The binder covered a largely uncharged, loop-rich surface of homogentisate 1,2-dioxygenase from Sphingomonas, made mostly of small residues such as alanine and threonine.

Target sequence: MLLATLIALSLPQAAAASPACPATPVDLPRGMEQWRRPTAITAAATAAKPVLLTSGLAVRATLLPVSRVTFAAPPAKPGAATSHGGLFAFDVARAGRYRVALGSAAWIDVLRGTTPVASATHGHGPSCSTIRKMVDFDLKPGRHLLQIAGSEATVVTLMVTPVD

Starting nanobody (VHH): QVQLVESGGGLVQAGGSLRLSCAASGIIFRLSIMAWYRQDPGKQRALVARIYANGYTLYDDSVKGRFTISRDNAKNTVHLQMNSLKPEDTAVYYCNALDGETLNEYWGQGTQVTVSS

The two are predicted to dock like this:
């Protein structure tokens, strides 16, 4: 008799442990107001033919098979041989902190020439924002290279923006 | 004025060895990425080996264990030691550089390697 009552308690409860995201879009960090309005681009295969990002604007970047990418420095986490990546450039007008944000998992390197810049901080994006990762760098004026590596996805949303 | 000057090509029997050299000028060599590419007649250039500024190396699978890329920052030279050569290694070999500061790409004129049976 008690065994029949245990079956009734096994109704599939949705394991809705995670709170649902609100219907309205959540507020984005300052400087990332354009995150939800990406424009399509294709990543560069080499640093010699740069694809230029505009600071404060988001892109939906088509990545390349990692075997087709000539990185300007070895990626710190190159990912699987079947992964995707690519190169972008951006110009730093004023010395300060800059954020690289991604909508999916991949490794980020920022370079000045072929020299890696150490990240200042990193973390996840806000809940329900679609921002997966944010990495901040203290940069000096001049052109920088953004390397993306180790992406399972062939398309990534990304942005570079000043932080303050 | 960037110059990449290859040397060390020639004719060699299968199983033999050659050492290619590339002398670079007009780039910041110690920060530059150096590479060797090869081109078969009627085909696109293909990467053979790359060496990064920090000494990290990459090889095409067809040459792993037979070829070794190295660099000498004091002499601004990159080398390709080519051992156990096969007829399919016959190609024009090109030195390639990505300047470590400007990221501009440069090519040498190429050197012929011919591996005979």
């Amino acid at each position: 008799m008690l065994l029949a009552t245990l079956i009734a308690l096994s109704l599939p409860q949705a394991a809705a442990a995670s709170p649902a995201c609100p219907a309205t879009p959540v507020d984005l960090p300052r400087g990332m107001e354009q995150w939800r309005r990406p424009t399509a681009i294709t990543a560069a295969a080499t640093a010699a033919k740069p694809v230029l990002l505009t600071s404060g604007l988001a892109v939906r970047a088509t990545l390349l098979p990692v075997s087709r990418v000539t990185f300007a420095a070895p990626p710190a986490k190159p990912g699987a041989a079947t992964s995707h990546g690519g190169l972008f450039a951006f110009d730093v007008a004023r010395a300060g902190r800059y954020r690289v944000a991604l909508g999916s998992a991949a490794w980020i390197d920022v370079l000045r020439g072929t020299t890696p810049v150490a990240s200042a901080t990193h973390g996840h994006g806000p809940s329900c924002s679609t921002i997966r990762k944010m990495v901040d760098f203290d940069l000096k004026p001049g052109r920088h290279l953004l390397q993306i590596a180790g992406s399972e996805a062939t398309v990534v949303t990304l942005m570079v923006t000043p932080v303050d | 004025q960037v110059q990449l000057v290859e040397s060390g090509g020639g004719l060699v029997q299968a199983g033999g060895s050659l050492r290619l050299s590339c002398a670079a000028s007009g780039i910041i060599f110690r920060l530059s990425i150096m590479a060797w590419y090869r081109q078969d007649p009627g085909k696109q250039r293909a990467l053979v080996a790359r060496i990064y500024a920090n000494g990290y190396t990459l090889y095409d699978d067809s040459v792993k264990g037979r070829f070794t890329i190295s660099r000498d920052n004091a002499k601004n030279t990159v080398h390709l030691q080519m051992n156990s050569l096969k007829p399919e290694d016959t190609a024009v070999y090109y030195c390639n550089a990505l300047d470590g500061e400007t990221l501009n790409e440069y090519w040498g004129q190429g050197t012929q390697v011919t591996v005979s049976s």

Structures and outcomes alike came from computational prediction, and none was measured. Numbering is sequential along each chain and follows no antibody scheme.

In the starting design, which served as the first lead, the binder's CDR2 lay along the target loop T70–P74, while CDR3 reached target A47, A48, G113 and L145. The backbones of binder L31 and G100 hydrogen-bonded to target T114. All substitutions below were in the binder.

## Variant 1: CDR2 and CDR3

Y52→F/L98→Y/G100→E/E105→H greatly weakened predicted binding relative to the starting design. Y52 had lain against target F71–P74 and hydrogen-bonded to the F71 backbone, and phenylalanine lacks its hydroxyl. L98 and E105 had rested on target A48, while G100→E put a charge beside target T114. No reliable pose emerged, so the cause remained unresolved.

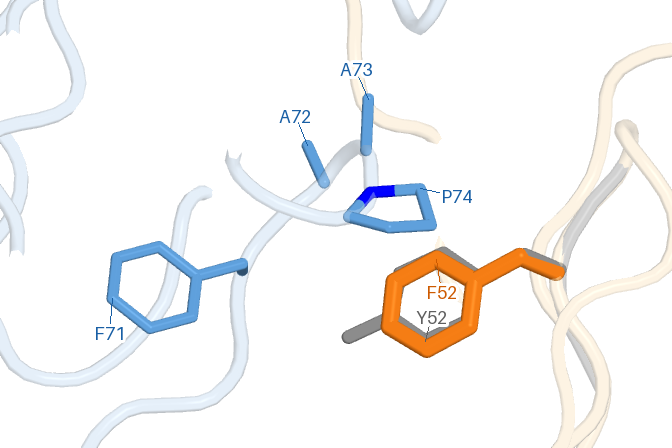
Y52→F is laid onto the earlier pose beside target F71–P74, with the old side chain gray, the new one orange and target residues blue. Only one of the repeated predictions is pictured each time, with dashes for its possible hydrogen bonds; the text follows the consensus of the predictions, so the two can differ.

## Variant 2: Around target T114

Carrying L31→T/Y56→F/G100→S/E105→M, the binder formed a far weaker modelled interaction than the current lead. The backbone hydrogen bonds to target T114 disappeared: T31 made no lasting contact, and S100 merely leaned on T114, which binder I33 no longer reached. F56 still met target P74, and M105 moved from target A48 to T46. Disruption around T114 seemed the likeliest cause.

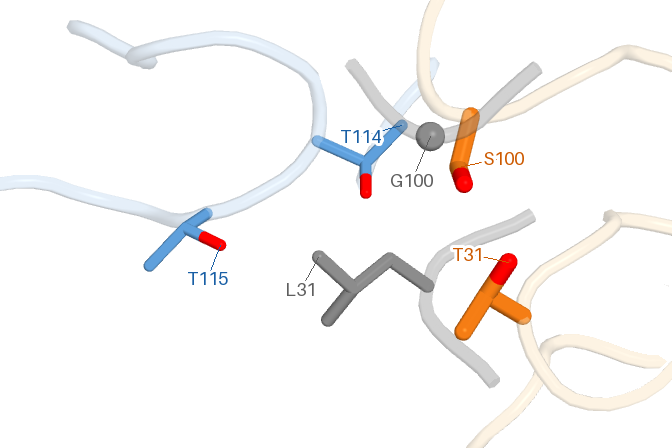
G100→S and L31→T are shown with target T114 and T115.

## Variant 3: Redistributed charges

R50→P/L98→M/L103→K/E105→R was predicted to impair binding severely. The binder adopted a different pose, with P50 on target P74 and R105 hydrogen-bonded to target T115 and the T114 backbone. M98 and K103 lost the leucines' contacts, including those of L103 with target A47, G113 and L145. The new polar bonds apparently could not make up for the lost nonpolar packing.

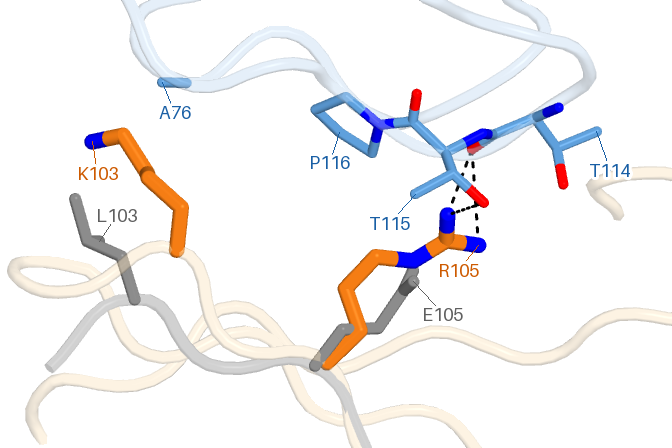
L103→K and E105→R appear near target T114, T115 and P116, with the old binder laid onto the new pose.

## Variant 4: Changes across the CDRs

L31→N/I33→M/N54→W/E105→L in the binder sharply weakened computed binding. I33 had sat against target A72 and T114, and N54 had only grazed target P74. A longer methionine and a bulky tryptophan may have crowded these loops, but the complex was too uncertain to show it.

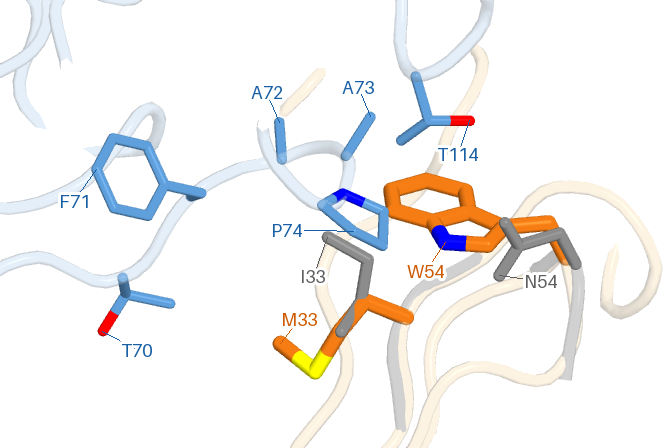
N54→W and I33→M are overlaid on the earlier pose beside target T70–P74 and T114.

## Variant 5: CDR2 and the periphery

With I28→T/Y52→W/L58→K/E101→D included, the binder was expected to outbind the current lead. Like the tyrosine, W52 hydrogen-bonded to the backbone of target F71, presumably through its indole NH. Its packing narrowed to target P74, which binder N54 now also engaged. T28 and K58 had no persistent contacts, and D101 only brushed target G113, as E101 had.

A broad aromatic face suits a proline ring, making W52 a plausible contributor, though it was not tested alone. This variant became the current lead, with all four substitutions carried forward.

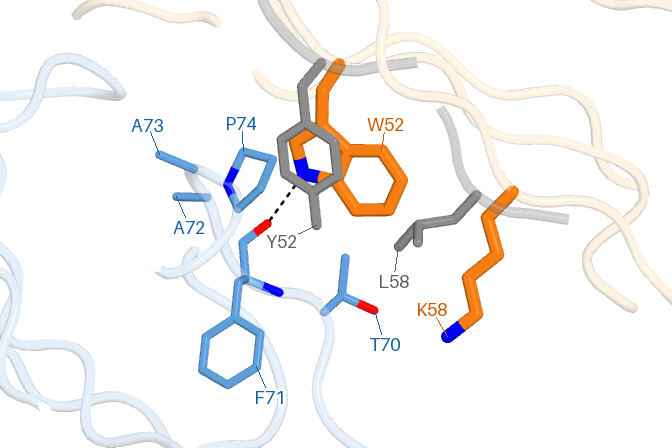
Y52→W and L58→K are shown with target T70–P74.

## Variant 6: Positions 33 and 52

For I33→W/W52→I, the prediction was much weaker binding than the current lead's. No dependable pose was found. Isoleucine at 52 offered neither a ring for target P74 nor a side-chain donor for target F71, and tryptophan at 33 may have been too large beside target A72.

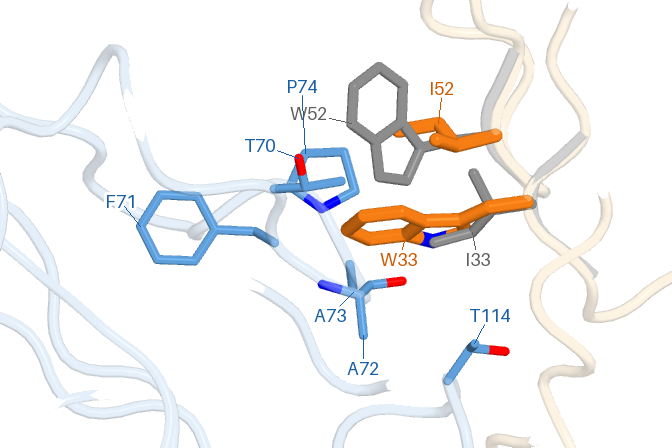
I33→W and W52→I are placed on the earlier pose near target T70–P74 and T114.

## Variant 7: Positions 33 and 100

Carrying I33→Q/G100→P, the binder made a far weaker predicted interaction than the current lead. Its placement was uncertain, leaving only chemical inference. Proline restricts the backbone and lacks an amide hydrogen, either of which could disrupt the bond from position 100 to target T114. Glutamine also made the contact with target A72 polar.

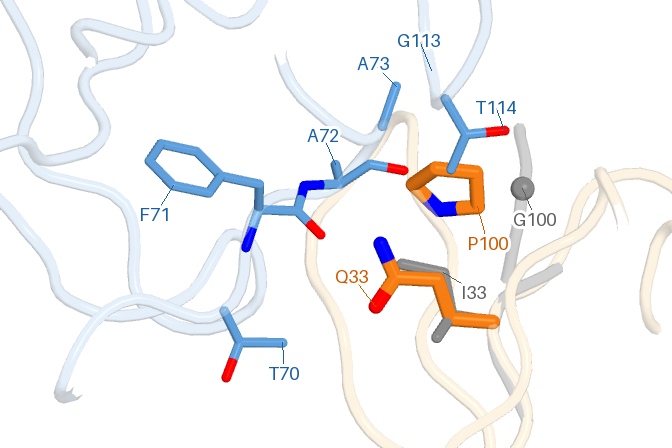
I33→Q and G100→P are laid onto the earlier pose near target A72, G113 and T114.

## Variant 8: Small residues in CDR3

L98→G/G100→A was computed to impair binding greatly. Glycine removed the side chain that had touched target A48, while alanine added a methyl group where the binder's backbone met target T114. Either could have reshaped CDR3, and there was no trustworthy pose to distinguish them.

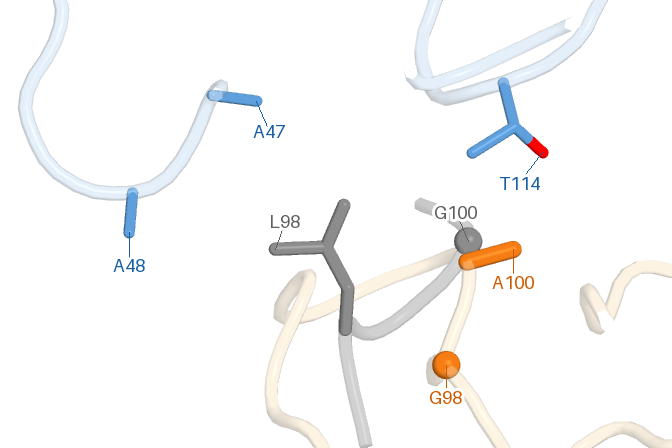
G100→A and L98→G are shown with target A47, A48 and T114.

## Variant 9: Side-chain sizes

L31→V/Y56→W/L103→G/E105→D in the binder greatly reduced predicted binding, and left the pose unresolved. Removing the leucine that covered target A47, G113 and L145 was a plausible cost. Whether the larger ring at 56 suited target P74 could not be separated from the other changes.

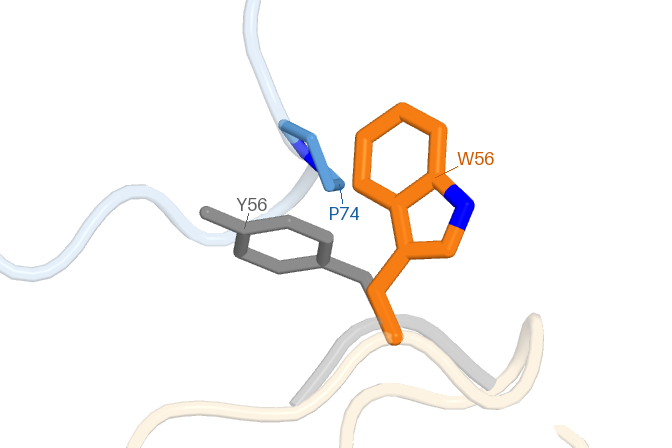
Y56→W is overlaid on the earlier pose beside target P74.

## Variant 10: Positions 103 and 105

With L103→Y/E105→D included, the binder was expected to fall far short of the current lead. It could not be placed reliably. Tyrosine may have fitted poorly on the patch that leucine had occupied, and the shorter aspartate may have lost reach to target A48.

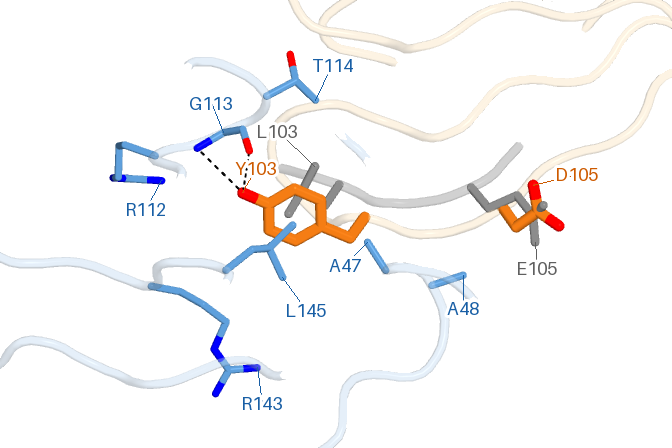
L103→Y and E105→D are shown near target A47, A48, G113 and L145.

## Variant 11: Positions 33 and 54

I33→D/N54→F left predicted binding much weaker than in the current lead. Aspartate put a charge where isoleucine had met target A72 and T114, probably a costly place to bury one. Phenylalanine added bulk beside target P74. Without a settled pose, neither explanation could be checked.

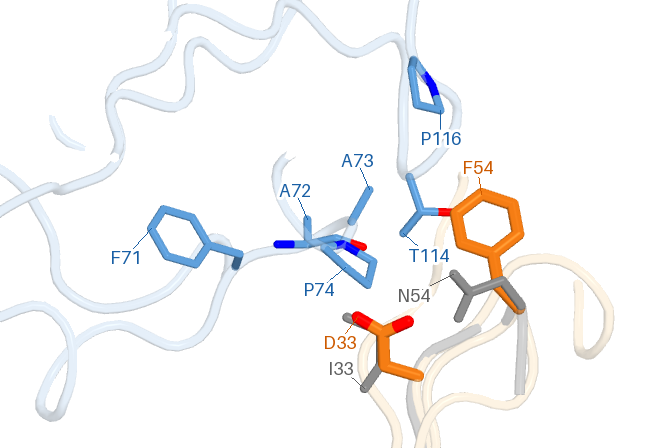
N54→F and I33→D are laid onto the earlier pose near target F71–P74 and T114.

## Variant 12: Positions 50 and 100

Carrying R50→L/G100→I, the binder formed a far weaker computed interaction than the current lead, with no clear docking position. Leucine may have been too short to reach target T70 as arginine had, and a branched side chain at 100 may have obstructed the backbone's approach to target T114.

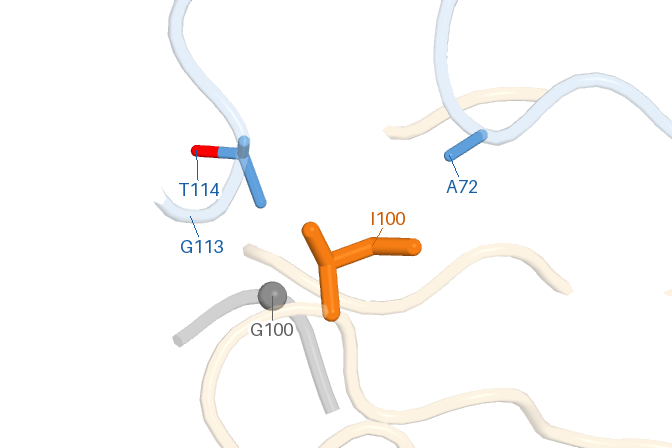
G100→I is shown with target A72, G113 and T114.

## Variant 13: Neighbours in CDR1

I33→V/M34→L was predicted to improve binding. V33 kept the contact with target A72 but gave up T114, and L34, like the methionine, had no regular contact with the target. Binder L98 gained packing against target A47 and A72. The smaller valine may have let CDR3 settle closer, although an internal adjustment from L34 was also possible. Both substitutions were carried forward into the current lead.

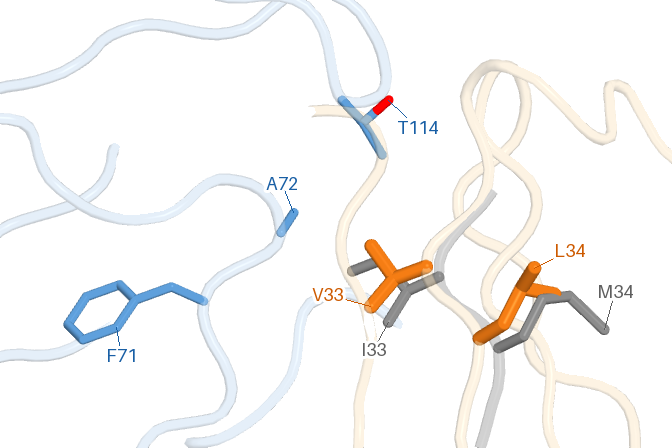
I33→V and M34→L are shown with target F71, A72 and T114.

## Variant 14: Positions 56 and 100

Y56→I/G100→L in the binder strongly weakened modelled binding. The pose shifted, and L100 lay against target A72 and T114 without glycine's backbone hydrogen bond. Binder L31 also lost its bond to T114, N54 left target P74, and L98 left target A47. I56 still touched P74 and R50 gained a hydrogen bond to target T70, but these apparently did not compensate.

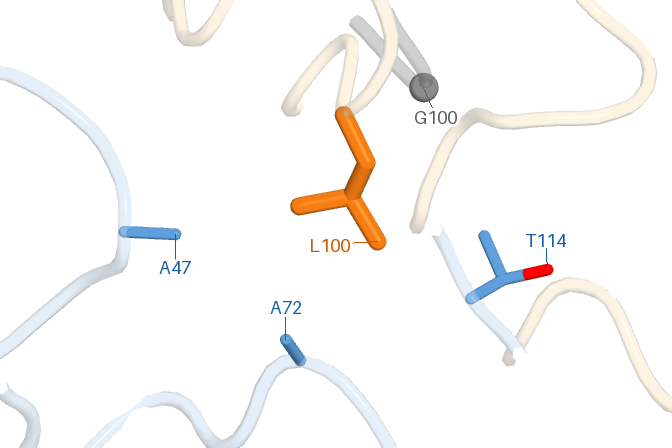
G100→L appears near target A47, A72 and T114, with the old binder laid onto the new pose.

## Variant 15: CDR2 and CDR3 revisited

With R50→Y/K58→G/L98→Q/G100→N included, the binder was expected to underperform the current lead by a wide margin. No credible pose resulted. Glutamine probably suited target A47 and A72 less well than leucine, and the contacts with target T70 and T114 were also at risk. K58 had only skimmed target S67.

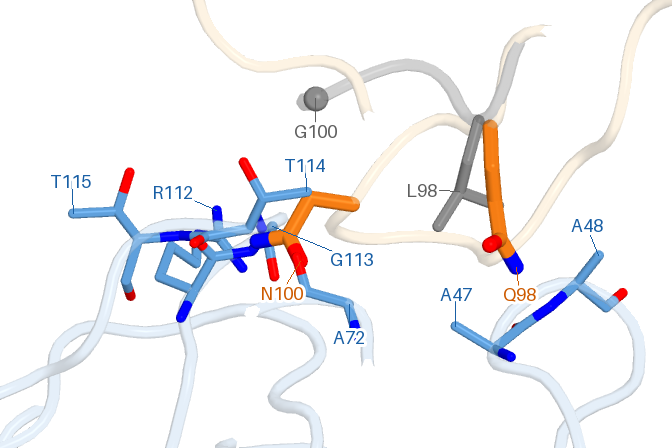
L98→Q and G100→N are placed on the earlier pose near target A47, A72 and T114.

## The resulting design and the target's preferences

The best design was variant 13, which carried I28→T/I33→V/M34→L/Y52→W/L58→K/E101→D. It had a confidently modelled interface and was predicted to bind far better than the start.

Final sequence: QVQLVESGGGLVQAGGSLRLSCAASGITFRLSVLAWYRQDPGKQRALVARIWANGYTKYDDSVKGRFTISRDNAKNTVHLQMNSLKPEDTAVYYCNALDGDTLNEYWGQGTQVTVSS

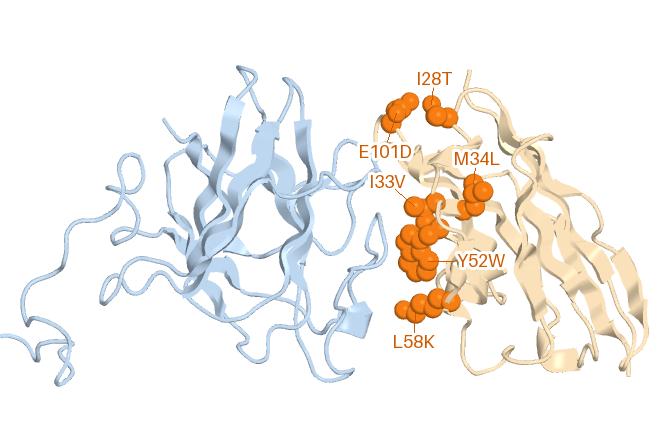
The final complex is shown with the target pale blue, the binder pale orange and side chains that differ from the start as orange spheres.

Because substitutions always came in groups, preferences at single positions remained inferences. The predictions favored backbone hydrogen bonds from binder L31 and G100 to target T114. They also favored aliphatic side chains of modest size: V33 on target A72, L98 on A47 and A72, and L103 on A47, G113 and L145. At binder position 52 they favored an aromatic donor able to reach the backbone of target F71, with N54 and Y56 joining it around target P74 and R50 resting on target T70.

The predictions argued against replacing G100, since every variant that did so fared much worse, even with alanine or serine. They likewise disfavored long, bulky or polar residues at 33, aromatics at 54, loss of the donor at 52, and replacement of the leucines at 98 and 103.